# Design review: a minibinder against a Bradyrhizobium Fic family protein

Target, a Fic family protein from Bradyrhizobium: MSKQGSPFCFPEHIGAQATKLFEELKSNRFFEGLPVTEFAAKSAHFLSELNAIHAFREGNGRSQLSFFAMLAEHAGHPLDLERLNPDAMIASFDGDETDLALIIADLVTA

Starting binder: QFIIESPDGTIVLTPERDGGVNPNVIRITRIDDDGDEEVDDFVFPFIESEDEFRFLFAAIPFIVEAPRESGSTDSIIRLLRRAVRRLRHLFQ

A model of the two together, with the target as the first chain:
Amino acid sequence: MSKQGSPFCFPEHIGAQATKLFEELKSNRFFEGLPVTEFAAKSAHFLSELNAIHAFREGNGRSQLSFFAMLAEHAGHPLDLERLNPDAMIASFDGDETDLALIIADLVTA
Amino acid sequence: QFIIESPDGTIVLTPERDGGVNPNVIRITRIDDDGDEEVDDFVFPFIESEDEFRFLFAAIPFIVEAPRESGSTDSIIRLLRRAVRRLRHLFQ
């Protein structure tokens, strides 16, 4: 079974850094099956690194949050989107990584 | 476009933002074993910049390629439909 017909095409100004980060995510099996605390810590690190790539360009907070919500659900740790405040969550990507991990762990519904 | 092949069929993800008249749209085409096509357009109105849309489209294949799901076209489509609906509601 083939999973891919085209190469990924990130915006060119972040392409190499984003590609490396997503390949690391893939090598970590998309954080599948991790206990909540470990999932939260690894996710916070990933989001913090991804946000740093975007720091020189406007507005990837909504796309970043959208991807993370899908990743979390796929990893077995769906977020409580009814309690999640998008603006506050997006702002937390710029904050301390340890605080971000705590926020994520609180939002996981499992 | 991005192509996902499964034992029960094929899913094609087509971005409509580049050169299209429907900005922020990902077209999902499911082609089953009999060759029948089912087309859905998923609109992301909360993604207004081209860079954000290109990022999201390039990132989605990582999720659908993850090994946790069985890889059937039905399960992939259900995951994507649910995610888009919840995200549209989240951003209002």

All structures here were modelled and all binding outcomes were predicted from those models, with nothing measured.

## 1. F55W/R68F

The F55W/R68F candidate was predicted to bind more weakly than the starting design, which served as the first template. In the binder's first helix, F55 had rested against target F10, F22, L50, H54 and S63. The larger W55 gave up H54 and reached target A55, F56 and F67. In a binder loop, R68 had hydrogen-bonded to the backbone of target H74, whereas F68 found no lasting partner. Either a poorer fit of the indole or the lost hydrogen bond could have been responsible.

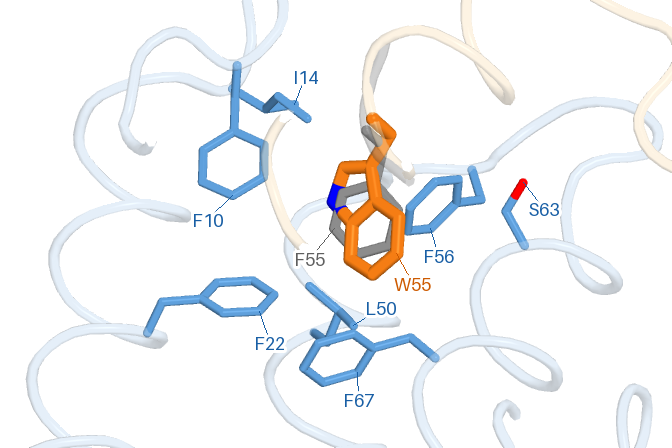
F55W, with the old side chain in gray, the new one in orange and target residues including F10, F22, L50 and F67 in blue. Dashes in these pictures mark polar contacts in a single prediction; the text goes by what most predictions agree on, which may be fewer bonds.

## 2. F2D

F2D left predicted binding essentially unchanged, and the template stayed. F2, in the binder's first strand, had lain against target F8, while D2 touched target P7 instead. Binder F46 and E52 gained backbone hydrogen bonds with target R62 and S63. The aromatic contact at position 2 appeared dispensable, or at least easily offset.

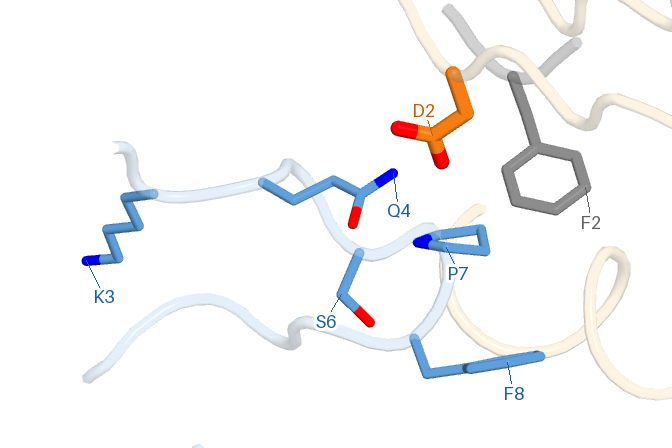
F2D beside target S6, P7 and F8.

## 3. F55E

F55E was a poorer predicted binder than the template. E55 lost the phenyl ring's contacts, including those with target F10, F22 and L50, and touched only target F56. New salt bridges, from binder E48 to target R62 and binder E65 to target K26, did not make up the difference. This lone change suggested that the greasy patch needed a nonpolar partner, since a carboxylate is costly to bury and covers it poorly.

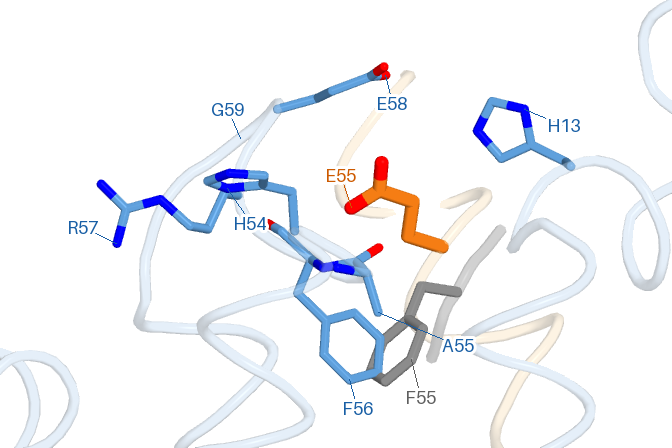
F55E with target H54, A55, F56 and R57.

## 4. F55L/L56S

Together, F55L and L56S were predicted to destabilize the complex severely. The model could not place this candidate reliably, so its contacts were unknown. In the template, F55 had covered the patch around target F10 and F22, and its helix neighbor L56 had grazed target S63, S66, F67 and M70. Shrinking both side chains, and making one polar, plausibly removed too much hydrophobic surface.

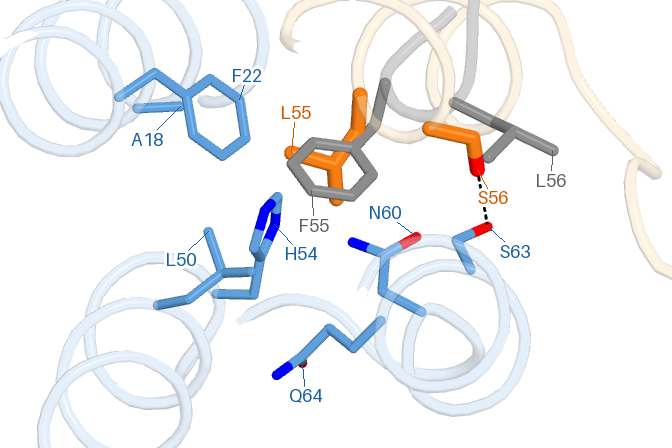
F55L/L56S near target F22, L50, H54 and S63.

## 5. I47E/E52D

Predicted binding was much weaker with I47E/E52D, and no dependable binding arrangement emerged. The binder's loop residue I47 had leaned on target R62 and S63. E52, in the first helix, had contacted target G59, N60 and S63 and hydrogen-bonded to the N60 backbone. The shorter aspartate may have fallen short of that backbone, or glutamate may have replaced the isoleucine's packing poorly, even beside an arginine.

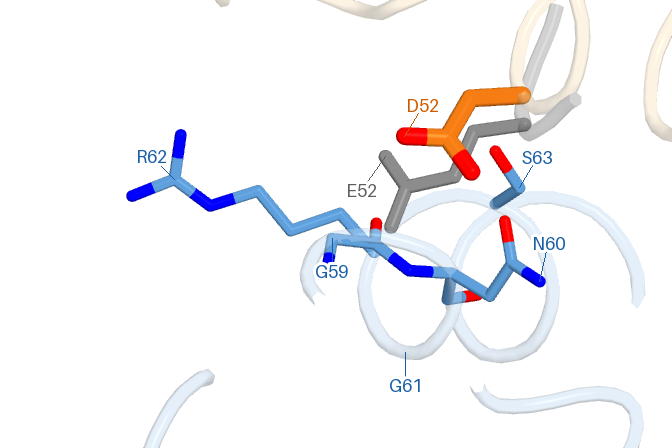
E52D next to target G59, N60, R62 and S63.

## 6. I4Y

I4Y was predicted to bind much more tightly and became the template. Neither isoleucine nor tyrosine at this position in the binder's first strand held a steady contact with the target, so direct contacts did not explain the gain.

Elsewhere, binder F44 settled against target M70, binder F46 met target S63, and binder R54 hydrogen-bonded to the backbone of target F10. Binder I47 lost target R62 and S63, and binder F55 lost target H54. The tyrosine may have acted indirectly, by altering how the binder presented its interface.

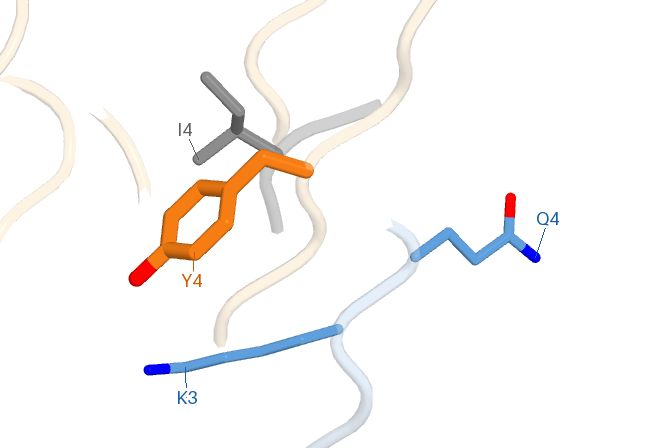
I4Y near target K3 and Q4.

## 7. S6E/A83L/L90F

The S6E/A83L/L90F candidate was a far poorer predicted binder than the I4Y template. Binder position 6 stayed clear of the target. In the second helix, A83 had touched target M70 and E73, but L83 kept only M70. F90 retained the leucine's contacts with target L65, L84 and P86 and added L81. Meanwhile, binder F44, F46 and F57 lost their packing on target M70, S63 and F8, respectively. The bulkier helix face may have disturbed the overall fit, though no single change could be blamed.

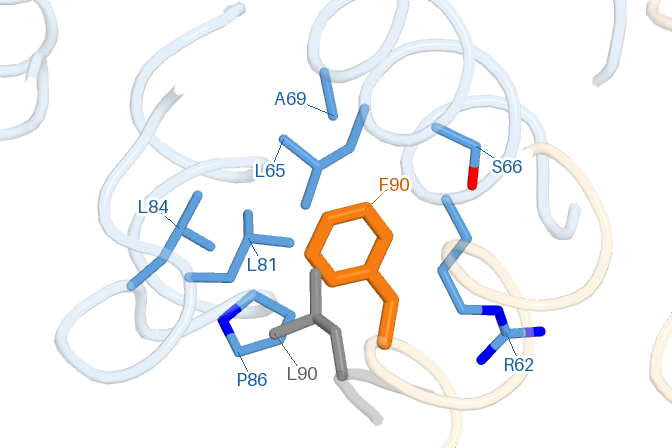
L90F among target L65, L81, L84 and P86.

## 8. R86L/F91Y

R86L/F91Y was predicted to bind far more weakly, and its position on the target was uncertain. In the template's second helix, R86 had formed a salt bridge with target E73 and a hydrogen bond to the backbone of target L79. Leucine could make neither. F91 had lain against target R62 and L65, where an added hydroxyl may also have been hard to accommodate.

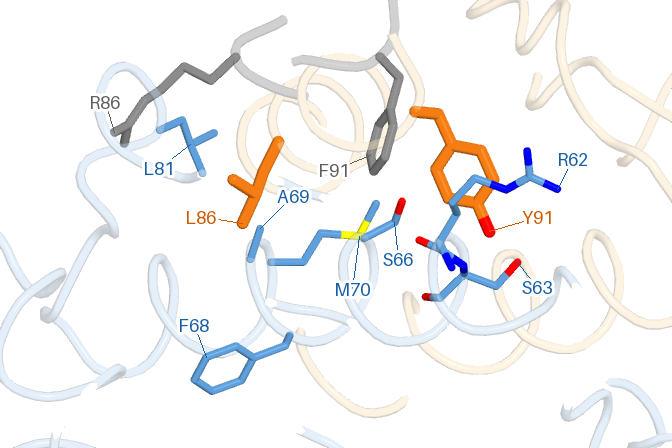
R86L/F91Y laid onto the earlier design's pose, with target R62, S66, A69 and L81.

## 9. F62Y/S70E

F62Y/S70E was predicted to stabilize the complex and was adopted as the template. In the binder's first helix, Y62 kept the phenylalanine's packing on target F10, F22 and F30, let go of target P7, and added a hydrogen bond to target E23. Tyrosine suited an aromatic patch with an acidic residue at its edge.

Binder loop position 70 had no stable target contact before or after, and binder A66 and P67 lost their contacts with target H74 and F30. The new hydrogen bond was the most visible explanation, but F62Y was never tested without S70E.

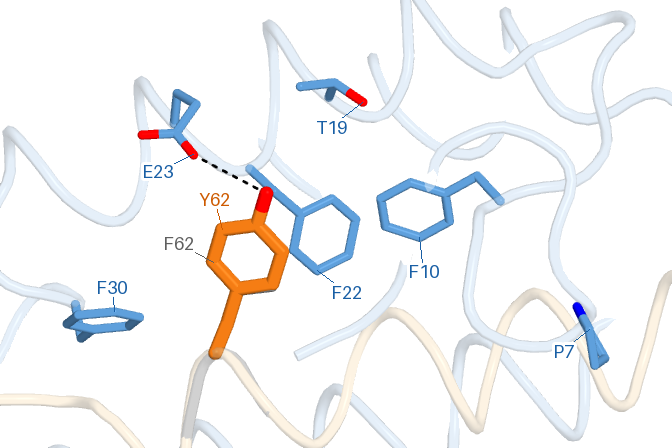
F62Y with target F10, F22, E23 and F30.

## 10. S6A/E48F

Against the new template, S6A/E48F was a much poorer predicted binder. Neither binder position, 6 in the first strand or 48 in a loop, engaged the target consistently in either design. Binder E52 gained a salt bridge with target R62, while binder F46, A83 and L87 lost touch with target S63, E73 and A69. These scattered differences did not account clearly for so large a drop.

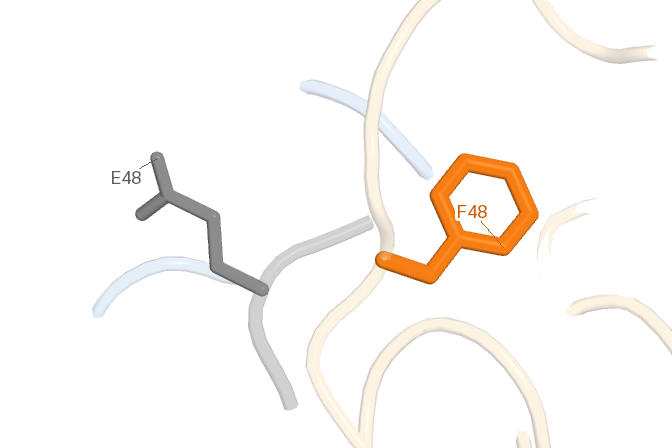
E48F, with the old binder laid onto the new pose and no target residue close enough to be drawn.

## 11. F55Y/F91R

With F55Y/F91R, the binder was predicted to hold the target far more weakly. Y55 kept target F10, L50 and S63 and picked up H54, but lost the aromatic F22, F56 and F67. Binder F91 had only brushed target R62 and S66, and R91 made no lasting contact. The whole binder shifted, bringing its F46 against target L65 and P86. A hydroxyl may have been unwelcome in the hydrophobic patch, and a positive charge near target R62 may have added to the cost.

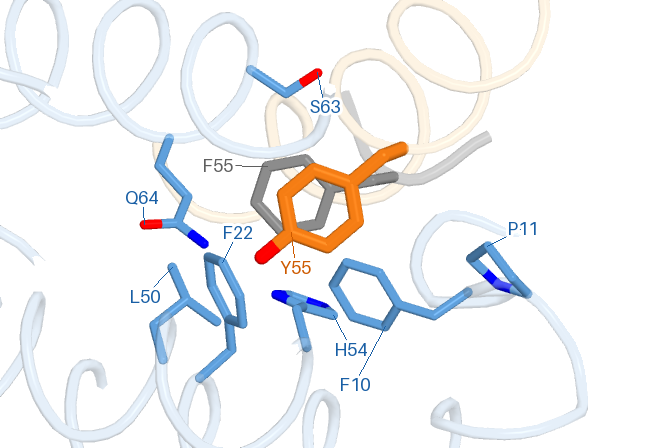
F55Y beside target F10, F22, L50 and H54.

## 12. R86Y

R86Y alone was predicted to destabilize the complex. Y86 still packed against target L81, but the arginine's salt bridge with target E73 and hydrogen bond to the target L79 backbone disappeared. Nearby, binder A83 lost target E73 and binder L87 lost target L81. The result suggested that packing alone could not replace a long, positively charged hydrogen-bond donor at this spot, consistent with the candidate containing R86L.

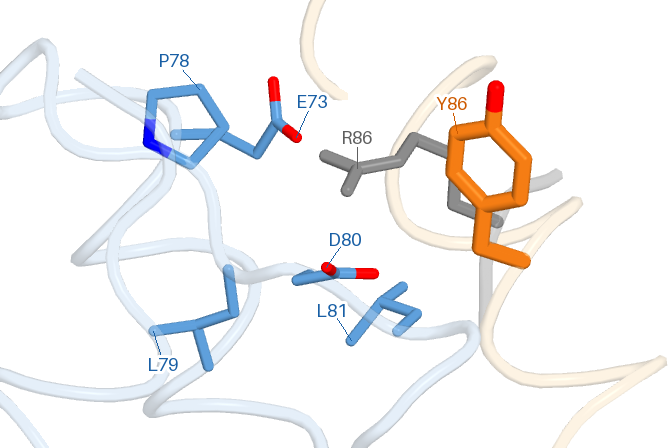
R86Y with target E73, L79 and L81.

## 13. R54S/L79I

R54S/L79I was about as good a predicted binder as the template and was not carried forward. In the first helix, S54 kept contact with target P11 but lost the arginine's salt bridge to target E12 and its hydrogen bonds to the target C9 and F10 backbone. In the second helix, I79 touched target E73 and H74 as the leucine had, and binder I63 gained target M70. The polar contacts of R54 were apparently worth little, unless the other change compensated.

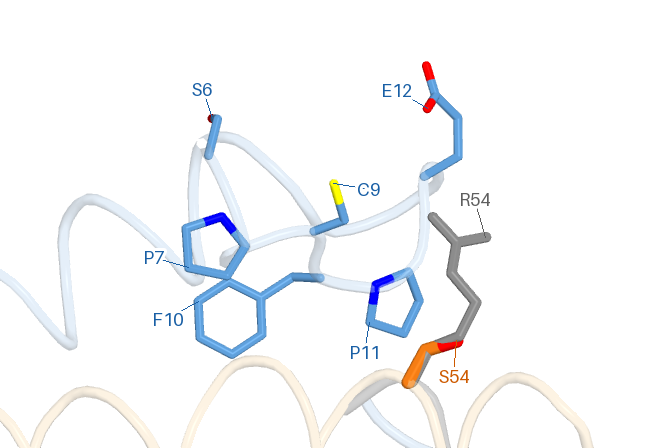
R54S near target C9, F10, P11 and E12.

## 14. L56R/Y62W

L56R/Y62W was predicted to destabilize the complex greatly, leaving no trustworthy model of the bound state. Binder L56 had sat lightly against target S63, S66 and F67, so arginine would have brought a long, charged side chain to a partly nonpolar surface. Tryptophan at binder position 62 removed the hydroxyl that bonded to target E23 and may have crowded target F10, F22 and F30. The two effects could not be separated.

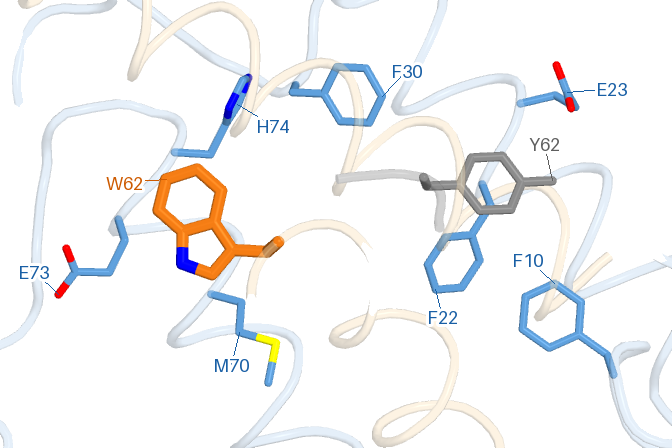
Y62W laid onto the earlier design's pose, with target F10, F22, E23 and F30.

## 15. I3T/P15F/F91V

The I3T/P15F/F91V candidate was predicted to bind much more weakly. None of the new side chains held a steady target contact. Binder I3 had made none either, but P15, in the second strand, had packed on target F8, and F91 had skimmed target R62 and S66. Binder R54, F55 and A83 also lost contacts with target C9, F56 and E73. Replacing a proline and a strand isoleucine might have affected the binder's fold, but the cause remained unclear.

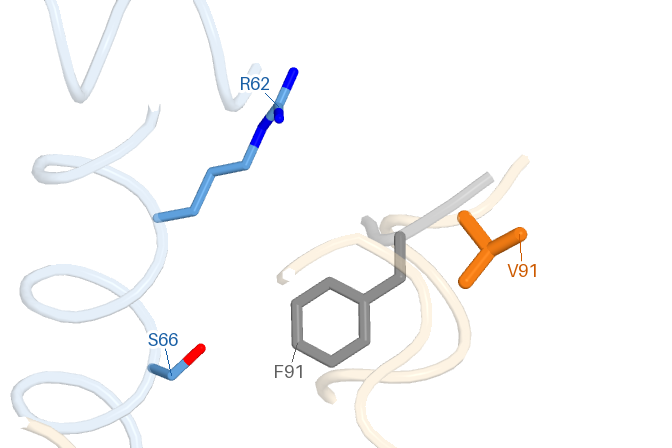
F91V beside target R62 and S66.

## 16. Q1M/A58V/A83V

Q1M/A58V/A83V was a better predicted binder and became the template. V58, in the first helix, met target C9 and F10 as the alanine had. V83, in the second, kept target M70 and E73 and added A69. Valine may have filled small gaps at these sites, whereas the longer L83 in candidate 7 had touched only M70.

At the binder's N terminus, Q1 had just reached target F8, while M1 formed a main-chain hydrogen bond with target G5. Binder I3 paired similarly with target K3, although binder R86 lost its bond to the target L79 backbone. The credit belonged to the three changes jointly.

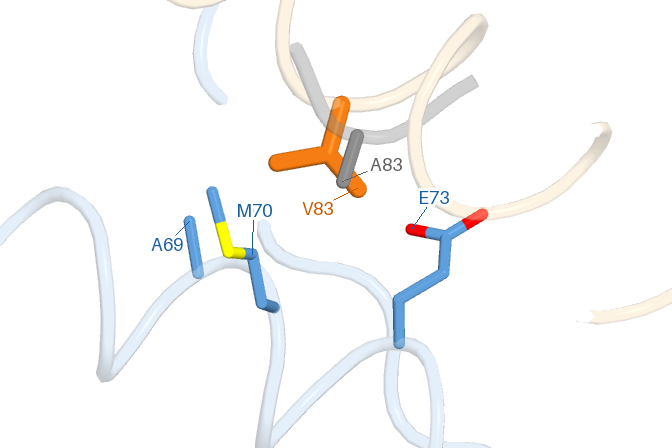
A83V against target A69, M70 and E73.

## 17. I3V

I3V made no appreciable difference to predicted binding, so the template kept its isoleucine. The backbone hydrogen bond between binder position 3 and target K3 did not persist with valine. Both residues are beta-branched and suit a strand, and this pairing seemed to contribute little by itself.

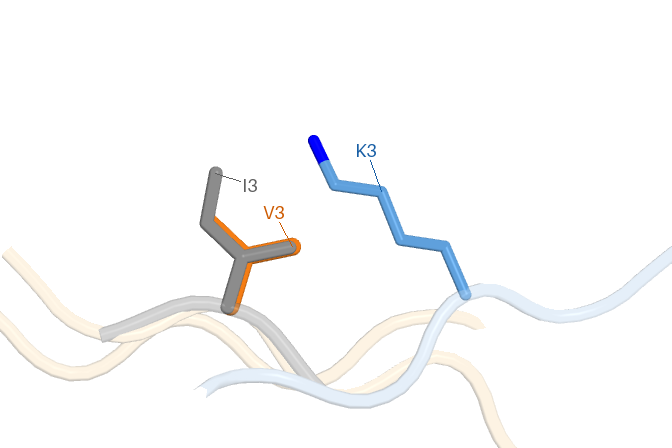
I3V next to target K3.

## 18. I47N/R86Y

I47N/R86Y was a far poorer predicted binder than the template. Binder I47 had again been resting on target R62 and S63, and N47 lost both. Y86 kept target L81 and added A69, but the binder moved on the target, and its I3, F44 and D51 lost target K3, M70 and P11. R86Y alone had carried a smaller predicted penalty on an earlier template, hinting that the polar residue at position 47 added to the damage.

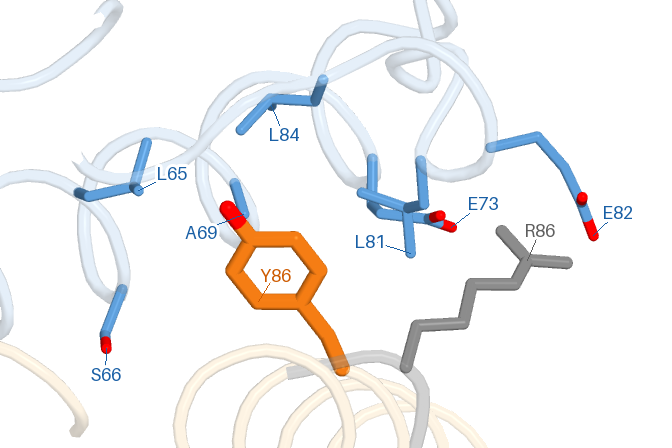
R86Y with target A69, E73 and L81.

## The final design and what the target favored

The best design was candidate 16, which was predicted to bind much more tightly than the start and had a confidently modelled interface. It carried I4Y, F62Y/S70E and Q1M/A58V/A83V.

Final binder: MFIYESPDGTIVLTPERDGGVNPNVIRITRIDDDGDEEVDDFVFPFIESEDEFRFLFVAIPYIVEAPREEGSTDSIIRLLRRVVRRLRHLFQ

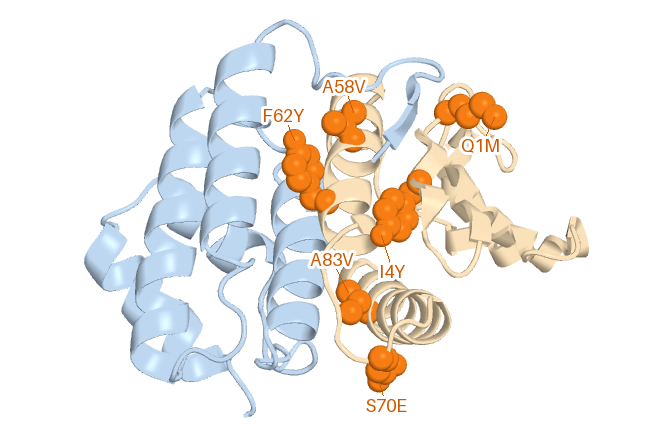
The whole final complex, with the target in pale blue, the binder in pale orange and side chains that differ from the start as orange spheres.

The predictions favored a hydrophobic first helix against target F10, F22, F30, L50 and F67. Binder position 55 did best as phenylalanine: glutamate alone weakened predicted binding, and candidates with leucine, tyrosine or tryptophan also fell behind, though each carried another change. At binder position 62, the favored design had tyrosine, which combined aromatic packing with a hydrogen bond to target E23. Compact valines at binder positions 58 and 83 fitted against target C9 and F10 and against target A69 and M70, respectively.

Around that core, the predictions favored keeping binder R86 near target E73 and L81, even though R82 supplied the salt bridge in the final model. They also favored Y4, despite its lack of a steady target contact. On the weaker evidence of combined changes, they supported nonpolar I47 and aromatic F91 by target R62, E52 by target N60 and S63, and L56 by target S66 and F67. Binder positions 2, 3, 54 and 79 tolerated at least one substitution.

The changes the predictions argued against were a charge at binder position 55, polar replacements at 47 or 56, loss of the arginine at 86, and large side chains added to the second helix's contact face.